# Nanobody substitutions against a Streptomyces protein

The target is a glycosyl hydrolase family 98 putative carbohydrate-binding module domain-containing protein from Streptomyces.

Target sequence, possibly a single domain: MLVEAGLERVSDGLHTEPELTRGRSYKLAVACAGKGKITLSIALKDPIRRTMECDGVPLRQRLTASAAKVRIDTEGMPGSTGMVAWRLDKADK

Starting nanobody, numbered sequentially: QVQLVESGGGLVQAGDSLRLSCAASGRTGSFYAMGWFRQALGKEREFVAVIDTVFGNTYYTDSVKGRFTISRDNAKNTVYLQMNSLKPEDTAVYYCARLRRVRYSSGISASGVDYWGQGTQVTVSS

Backbone model:
């Protein structure tokens, strides 16, 4: 079940704080198309930080909400350009 | 640069159907959404429907849900708006739009649009 999705420029980045259910699992898909790399940050109790290429291939990340609100952010590395797309869904059991 | 060309507008009666098309040409790039906005006389331009090229997400304004369907033909780089059960309230100029900023969990605004079509008139008579 979709929680949220969107499209942003790499230079602006994905910046969101969805309302989640503590202890519930979610699936995040992030894709970047253009030039360079982005960093993905998820502000959980045990933070997740990933670097990914802007090659159009989705990065898929499972997460368990440690709080009712969870920050999810991407930032383009210097010289990076293009578009970021994301989709956050509730995970199956 | 991108050009958007709408077609399919016209004058119809309440209860009729109409299909709008929007063909995109030029350097479209990757990762974008295509959608429709409309503007009735004396009103602000409002969001109608959107579909993205990445995950295939669709979103509709409440007043058209169940009546309008947005779809995309990737091979032709064309987006369609099938409008069924038309009402006089649907009368407006319909604009095709390309969006590079969109959030499907909140209201969709024109601020995410980077290219507009010239518009096609849809008139629904009683």
């Amino acid at each position: 079940m979709l929680v949220e999705a969107g499209l942003e420029r790499v230079s602006d980045g994905l910046h969101t704080e969805p309302e989640l259910t503590r202890g519930r699992s979610y699936k995040l898909a992030v894709a970047c198309a253009g030039k360079g790399k982005i960093t993905l940050s998820i502000a959980l109790k045990d933070p997740i930080r990933r670097t990914m290429e802007c090659d159009g291939v989705p990065l898929r990340q499972r997460l368990t909400a440690s709080a009712a609100k969870v920050r999810i952010d991407t930032e383009g590395m210097p010289g990076s350009t293009g578009m970021v797309a994301w989709r956050l869904d509730k995970a199956d059991k | 640069q991108v050009q958007l060309v709408e077609s399919g507008g016209g004058l119809v009666q309440a209860g009729d159907s109409l299909r709008l098309s929007c063909a995109a040409s030029g350097r479209t790039g990757s990762f974008y959404a295509m959608g429709w906005f409309r503007q009735a006389l004396g009103k602000e331009r409002e969001f109608v429907a959107v579909i993205d090229t990445v995950f295939g997400n669709t979103y509709y304004t409440d007043s058209v849900k169940g009546r309008f369907t947005i779809s995309r033909d990737n091979a032709k780089n064309t987006v369609y708006l099938q409008m069924n059960s038309l009402k006089p309230e649907d009368t407006a100029v319909y604009y095709c739009a390309r969006l590079r900023r969109v959030r499907y969990s909140s209201g969709i605004s024109a601020s995410g649009v980077d290219y507009w079509g010239q518009g096609t008139q849809v008139t629904v008579s009683s």

All structures and binding changes described here come from computation, and none has been measured.

## The CDR3 strand and the aromatics of CDR1 and CDR2

V102T is predicted to weaken binding. In CDR3, valine and threonine both form a backbone hydrogen bond with target Leu7 and rest against it, and binder Arg101 even gains a salt bridge to target Asp12. The contacts do not explain the loss, though a hydroxyl may suit a leucine neighbor less well than a methyl does. The starting nanobody remains the working design.

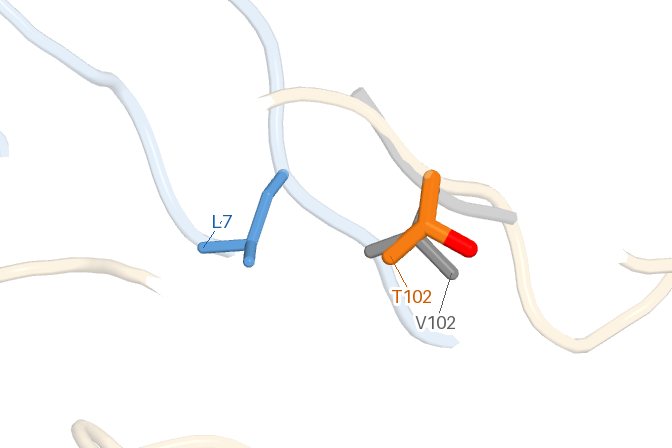
V102T beside target Leu7, with the old side chain in gray, the new one in orange and the target in blue. Here and below, any dashes link polar atoms that lie close in one sampled model; some don't hold up in repeat predictions, and the text doesn't count them.

Y32L is expected to hurt. Either side chain at this CDR1 position only grazes target Leu7, but binder Phe31, Val102 and Tyr104 lose their packing against target Ala85, Leu7 and Gly6, respectively. The tyrosine may help position its neighbors, and it stays.

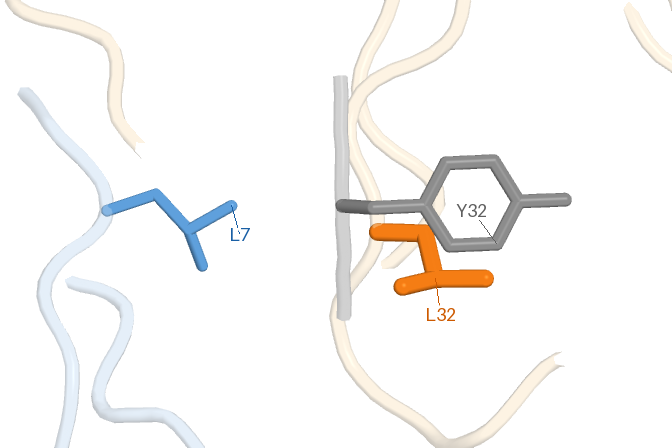
Y32L with target Leu7.

F55W is predicted to improve binding. Like phenylalanine, tryptophan at this CDR2 position lies across target Ala29, Ala85, Trp86 and Arg87. With the same partners, the cause is uncertain, but a broader ring may cover the small alanines more fully. Trp55 enters the working design.

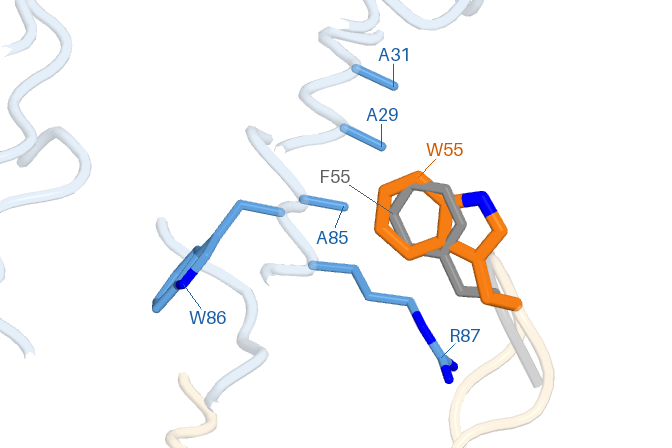
F55W with target Ala29, Ala31, Ala85, Trp86 and Arg87.

## The surfaces around target Ala85 and Leu7

F31I/V54D is predicted to impair binding severely. Binder Phe31 covers target Ala31, Cys32, Ala33, Met83 and Ala85, whereas isoleucine merely brushes target Leu7. Binder Val54 also touches Ala85, while aspartate finds no lasting partner. Both substitutions give up contact with a nonpolar patch, so either could be responsible, and neither is kept.

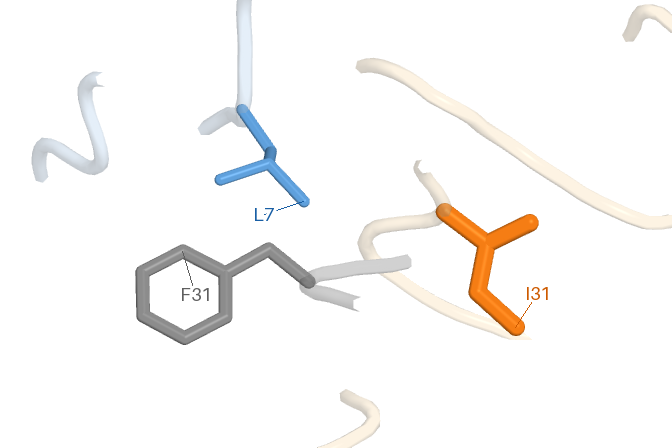
F31I near target Leu7, with the old binder laid onto the new pose.

F31E/R103I/D114L is expected to hurt. Glutamate leaves the patch that binder Phe31 covers. In CDR3, Arg103 hydrogen-bonds to target Thr16 and the His15 backbone and leans on Glu4 and Trp86, while isoleucine cannot form those bonds and only skims target Val3 and Glu4. Binder position 114 makes no stable contact in either form.

The pose shifts, bringing binder Tyr32 onto target Ala5, Gly6 and Leu7, while binder Asn57, Arg100 and Arg101 lose contacts. Removing two well-connected side chains probably outweighs the new packing, and the working design is unchanged.

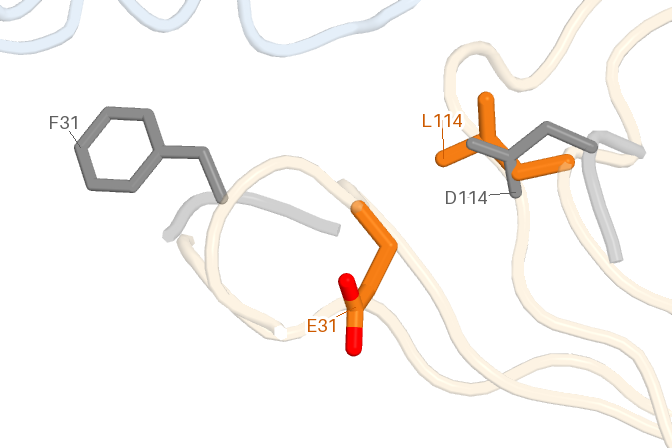
F31E and D114L, with the old binder laid onto the new pose and no target residue near enough to draw.

V54M/V102H is predicted to weaken binding greatly. The binder's two valines sit against target Ala85 and Leu7, respectively, and both replacements are larger. Crowding is plausible, but the variant cannot be placed reliably on the target, so its contacts are unknown. Both valines stay.

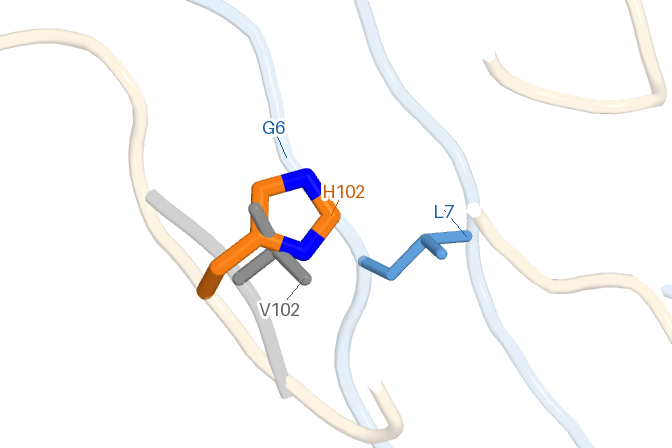
V102H with target Gly6 and Leu7.

## CDR3 around target Arg9 and Ala5

Y59R/R100L is predicted to strengthen binding. Position 59 in CDR2 has no persistent target contact before or after. In CDR3, Leu100 keeps the arginine's contact with target Met83 and adds one with target Arg9, whose charge is no longer close to that of binder Arg101. Less positive charge beside Arg9 is a reasonable explanation, although neither substitution is tested alone. Both are carried forward.

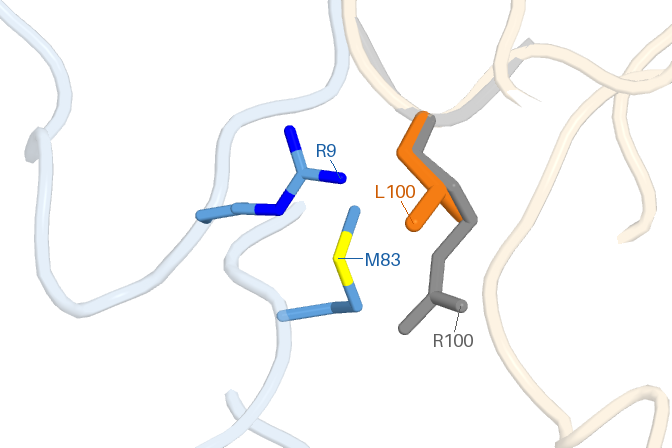
R100L with target Arg9 and Met83.

Y32W/V54A/Y104R is expected to hurt badly. It enlarges binder Tyr32 near target Leu7 and trims binder Val54 at target Ala85. It also puts a charge in place of binder Tyr104, which lies along target Ala5 and Gly6 and shares a backbone hydrogen bond with Ala5. No dependable pose emerges to show which change matters, and all three are dropped.

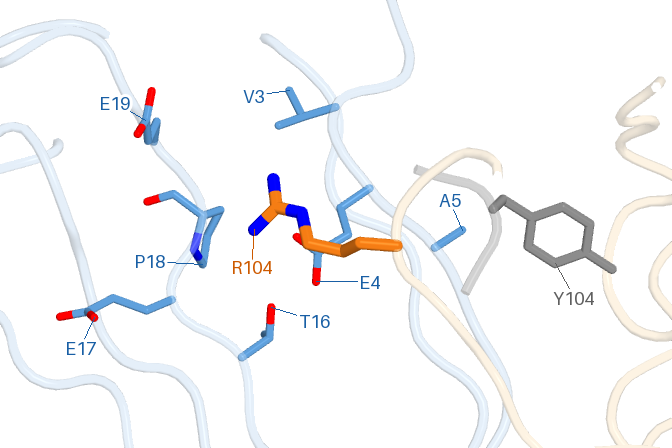
Y104R laid onto the earlier design's pose, with target Val3, Glu4, Ala5 and Thr16 through Glu19.

R101V is expected to help. In the working design, binder Arg101 rests against target Glu8, while valine reaches both Glu8 and Arg9. Binder Trp55 also gains target Val30, though Leu100 loses Arg9. A compact, neutral side chain may fit the hydrocarbon portions of these charged residues without bringing another positive charge near Arg9. Val101 joins the working design.

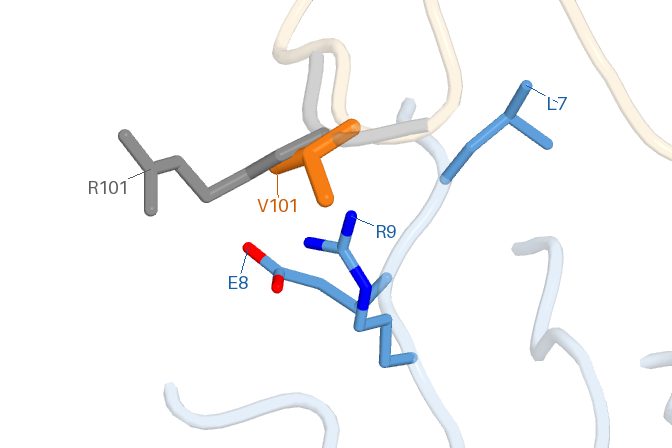
R101V with target Leu7, Glu8 and Arg9.

V101R/V102L/S111D is predicted to impair binding. The restored arginine only glances off target Leu7 and Glu8, giving up valine's fit against Glu8 and Arg9. Binder Leu102 keeps the backbone bond to Leu7 and adds packing there, and position 111 has no regular partner as serine or aspartate.

Binder Arg103 and Ser105 gain contacts with target Glu4, but Trp55 loses target Val30. Undoing the preceding substitution probably accounts for some of the loss, and the working design stands.

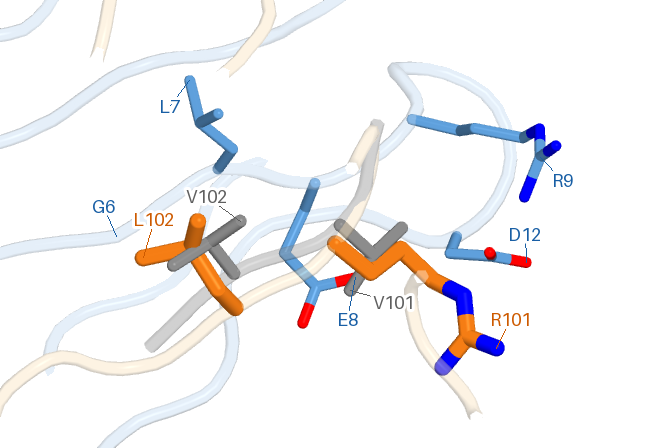
V102L and V101R with target Gly6, Leu7, Glu8, Arg9 and Asp12.

## CDR2 at target Arg87 and CDR3 at target Glu8

T53N/W55F/N57S is predicted to improve binding. Binder position 53 makes no sustained contact either way, and Ser57 preserves asparagine's hydrogen bond to target Arg87. Phe55 covers the same surface as Trp55, now target Ala29, Val30, Ala31, Pro58, Ala85, Trp86 and Arg87, and adds a backbone hydrogen bond to Arg87. Elsewhere, binder Val101 loses target Glu8, and Arg103 loses its bond to target Thr16.

The loop may settle better against Arg87 with these three substitutions together. Since tryptophan is favored in the earlier single comparison, this does not show that phenylalanine is better on its own. All three enter the working design.

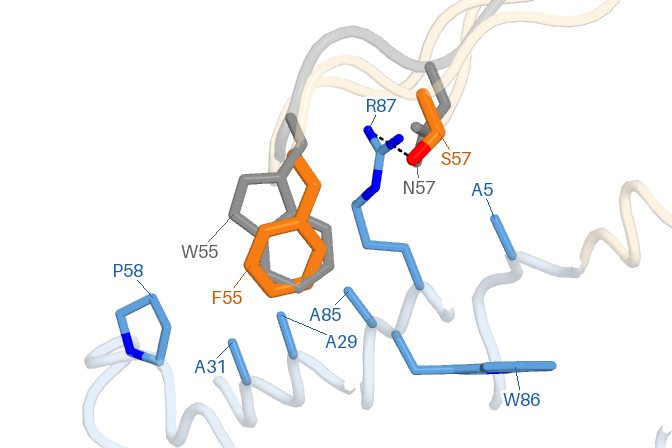
W55F and N57S with target Ala5, Ala29, Ala31, Pro58, Ala85, Trp86 and Arg87.

V101R/V102L/R103S is predicted to weaken binding. Binder Arg101 keeps valine's contact with target Arg9 and forms salt bridges with target Glu8 and Asp12, but brings like charges together at Arg9. Binder Leu102 matches valine's contacts with target Leu7.

Binder Arg103 holds a salt bridge to Glu8, a hydrogen bond to the target His15 backbone and a contact with target Trp86, whereas serine only brushes target Glu4, Ala5 and Gly6. Binder Ser57 also loses its bond to target Arg87. The new salt bridges apparently cannot offset these costs, and the variant is set aside.

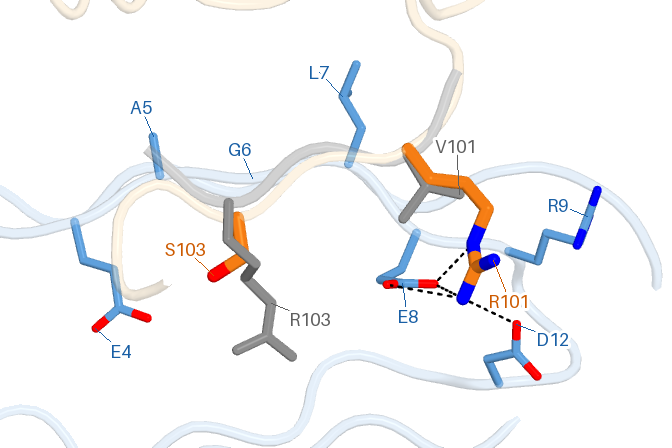
V101R and R103S with target Glu4 through Arg9 and Asp12.

Y32N/S57D/S105D is expected to hurt substantially. The variant has no trustworthy pose, so only the old contacts offer clues. Binder Ser105 lies against target Glu4, where aspartate could be repelled. Aspartate at 57 might pair with target Arg87, but any such benefit is not enough, and binder Tyr32 loses its ring near target Leu7 as well. None of these is retained.

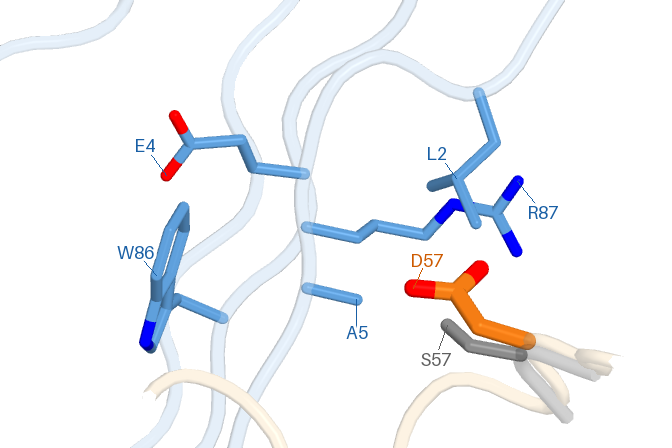
S57D laid onto the earlier design's pose, with target Leu2, Glu4, Ala5, Trp86 and Arg87.

## Loop positions near target Leu7, Ala85 and Ala5

L99V is predicted to impair binding. Both side chains at this CDR3 position make only marginal contact with target Leu7, so the contacts offer no explanation. Leucine may support the loop's shape, and it is kept.

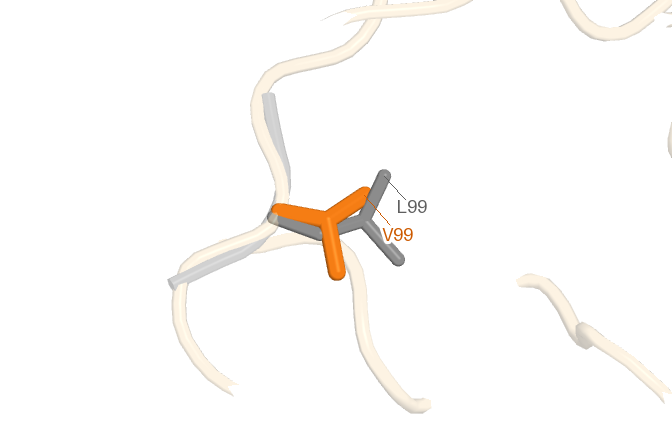
L99V, with no target residue close enough to be drawn.

F31Y/V54W is predicted to weaken binding sharply. Binder Trp54 spreads from valine's single partner, target Ala85, onto the whole patch that Phe31 occupies, while Tyr31 retains only target Ala33 and Met83. Binder Phe55 loses target Ala31 and its backbone bond to Arg87, and Val101 loses target Arg9. The two large rings seem to compete for one surface and unsettle their neighbors. The working design keeps Phe31 and Val54.

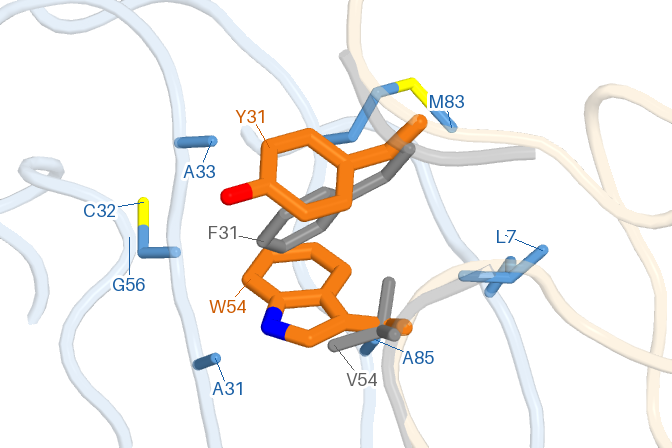
F31Y and V54W with target Leu7, Ala31, Cys32, Ala33, Gly56, Met83 and Ala85.

G56A/Y104Q is expected to hurt considerably. Binder Gly56 lightly touches target Arg87, and a methyl group could strain this part of CDR2. Glutamine removes the ring of binder Tyr104, which rests on target Ala5. The variant's placement is too uncertain to separate these possibilities, and neither substitution is adopted.

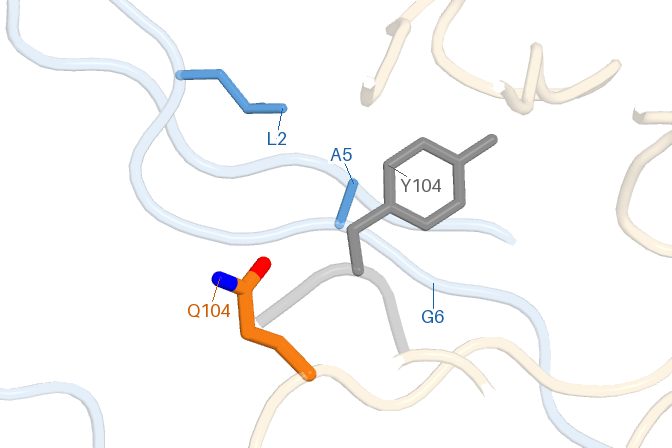
Y104Q laid onto the earlier design's pose, with target Leu2, Ala5 and Gly6.

## The resulting interface

The best design overall carries T53N/N57S/Y59R/R100L/R101V, with position 55 back at its original phenylalanine. It is predicted to bind far more strongly than the starting nanobody, and its interface is modelled with confidence.

Its sequence: QVQLVESGGGLVQAGDSLRLSCAASGRTGSFYAMGWFRQALGKEREFVAVIDNVFGSTRYTDSVKGRFTISRDNAKNTVYLQMNSLKPEDTAVYYCARLLVVRYSSGISASGVDYWGQGTQVTVSS

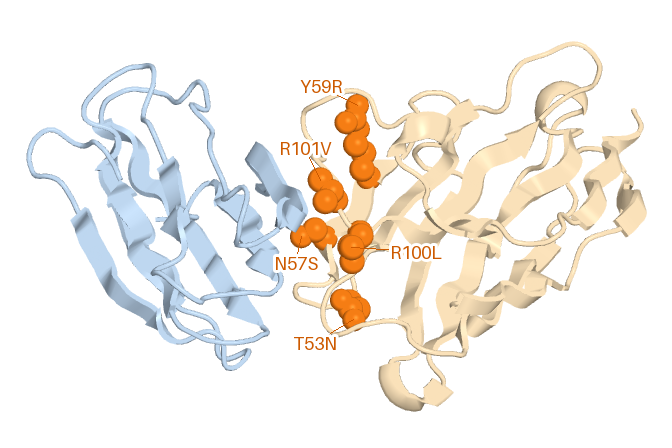
The final complex, with the target in pale blue, the binder in pale orange and side chains that differ from the start as orange spheres.

The predictions favor aromatic cover over the target's alanine-rich strands. Binder Phe31 takes the patch formed by target Ala31, Cys32, Ala33, Met83 and Ala85, while phenylalanine or tryptophan at 55 spans target Ala29 and Ala85 through Arg87. Between them, valine is favored at 54, although every alternative there comes with other substitutions. Serine or asparagine at 57 supplies a hydrogen bond to target Arg87.

In CDR3, the favored arrangement pairs the backbones of Val102 and Tyr104 with target Leu7 and Ala5. Nonpolar residues suit binder positions 100 and 101, beside target Met83 and Arg9, with the clearest evidence for Val101. The useful positive charge appears to be binder Arg103, which reaches target Glu8, the His15 backbone and Trp86.

The predictions argue against arginine at 101, threonine at 102, and shrinking Tyr32 or Leu99 despite their scant target contact. Less directly, because the evidence comes from combined substitutions, they discourage replacing Phe31, Arg103 or Tyr104, putting bulk or charge at 54, and placing an acid at 105 beside target Glu4.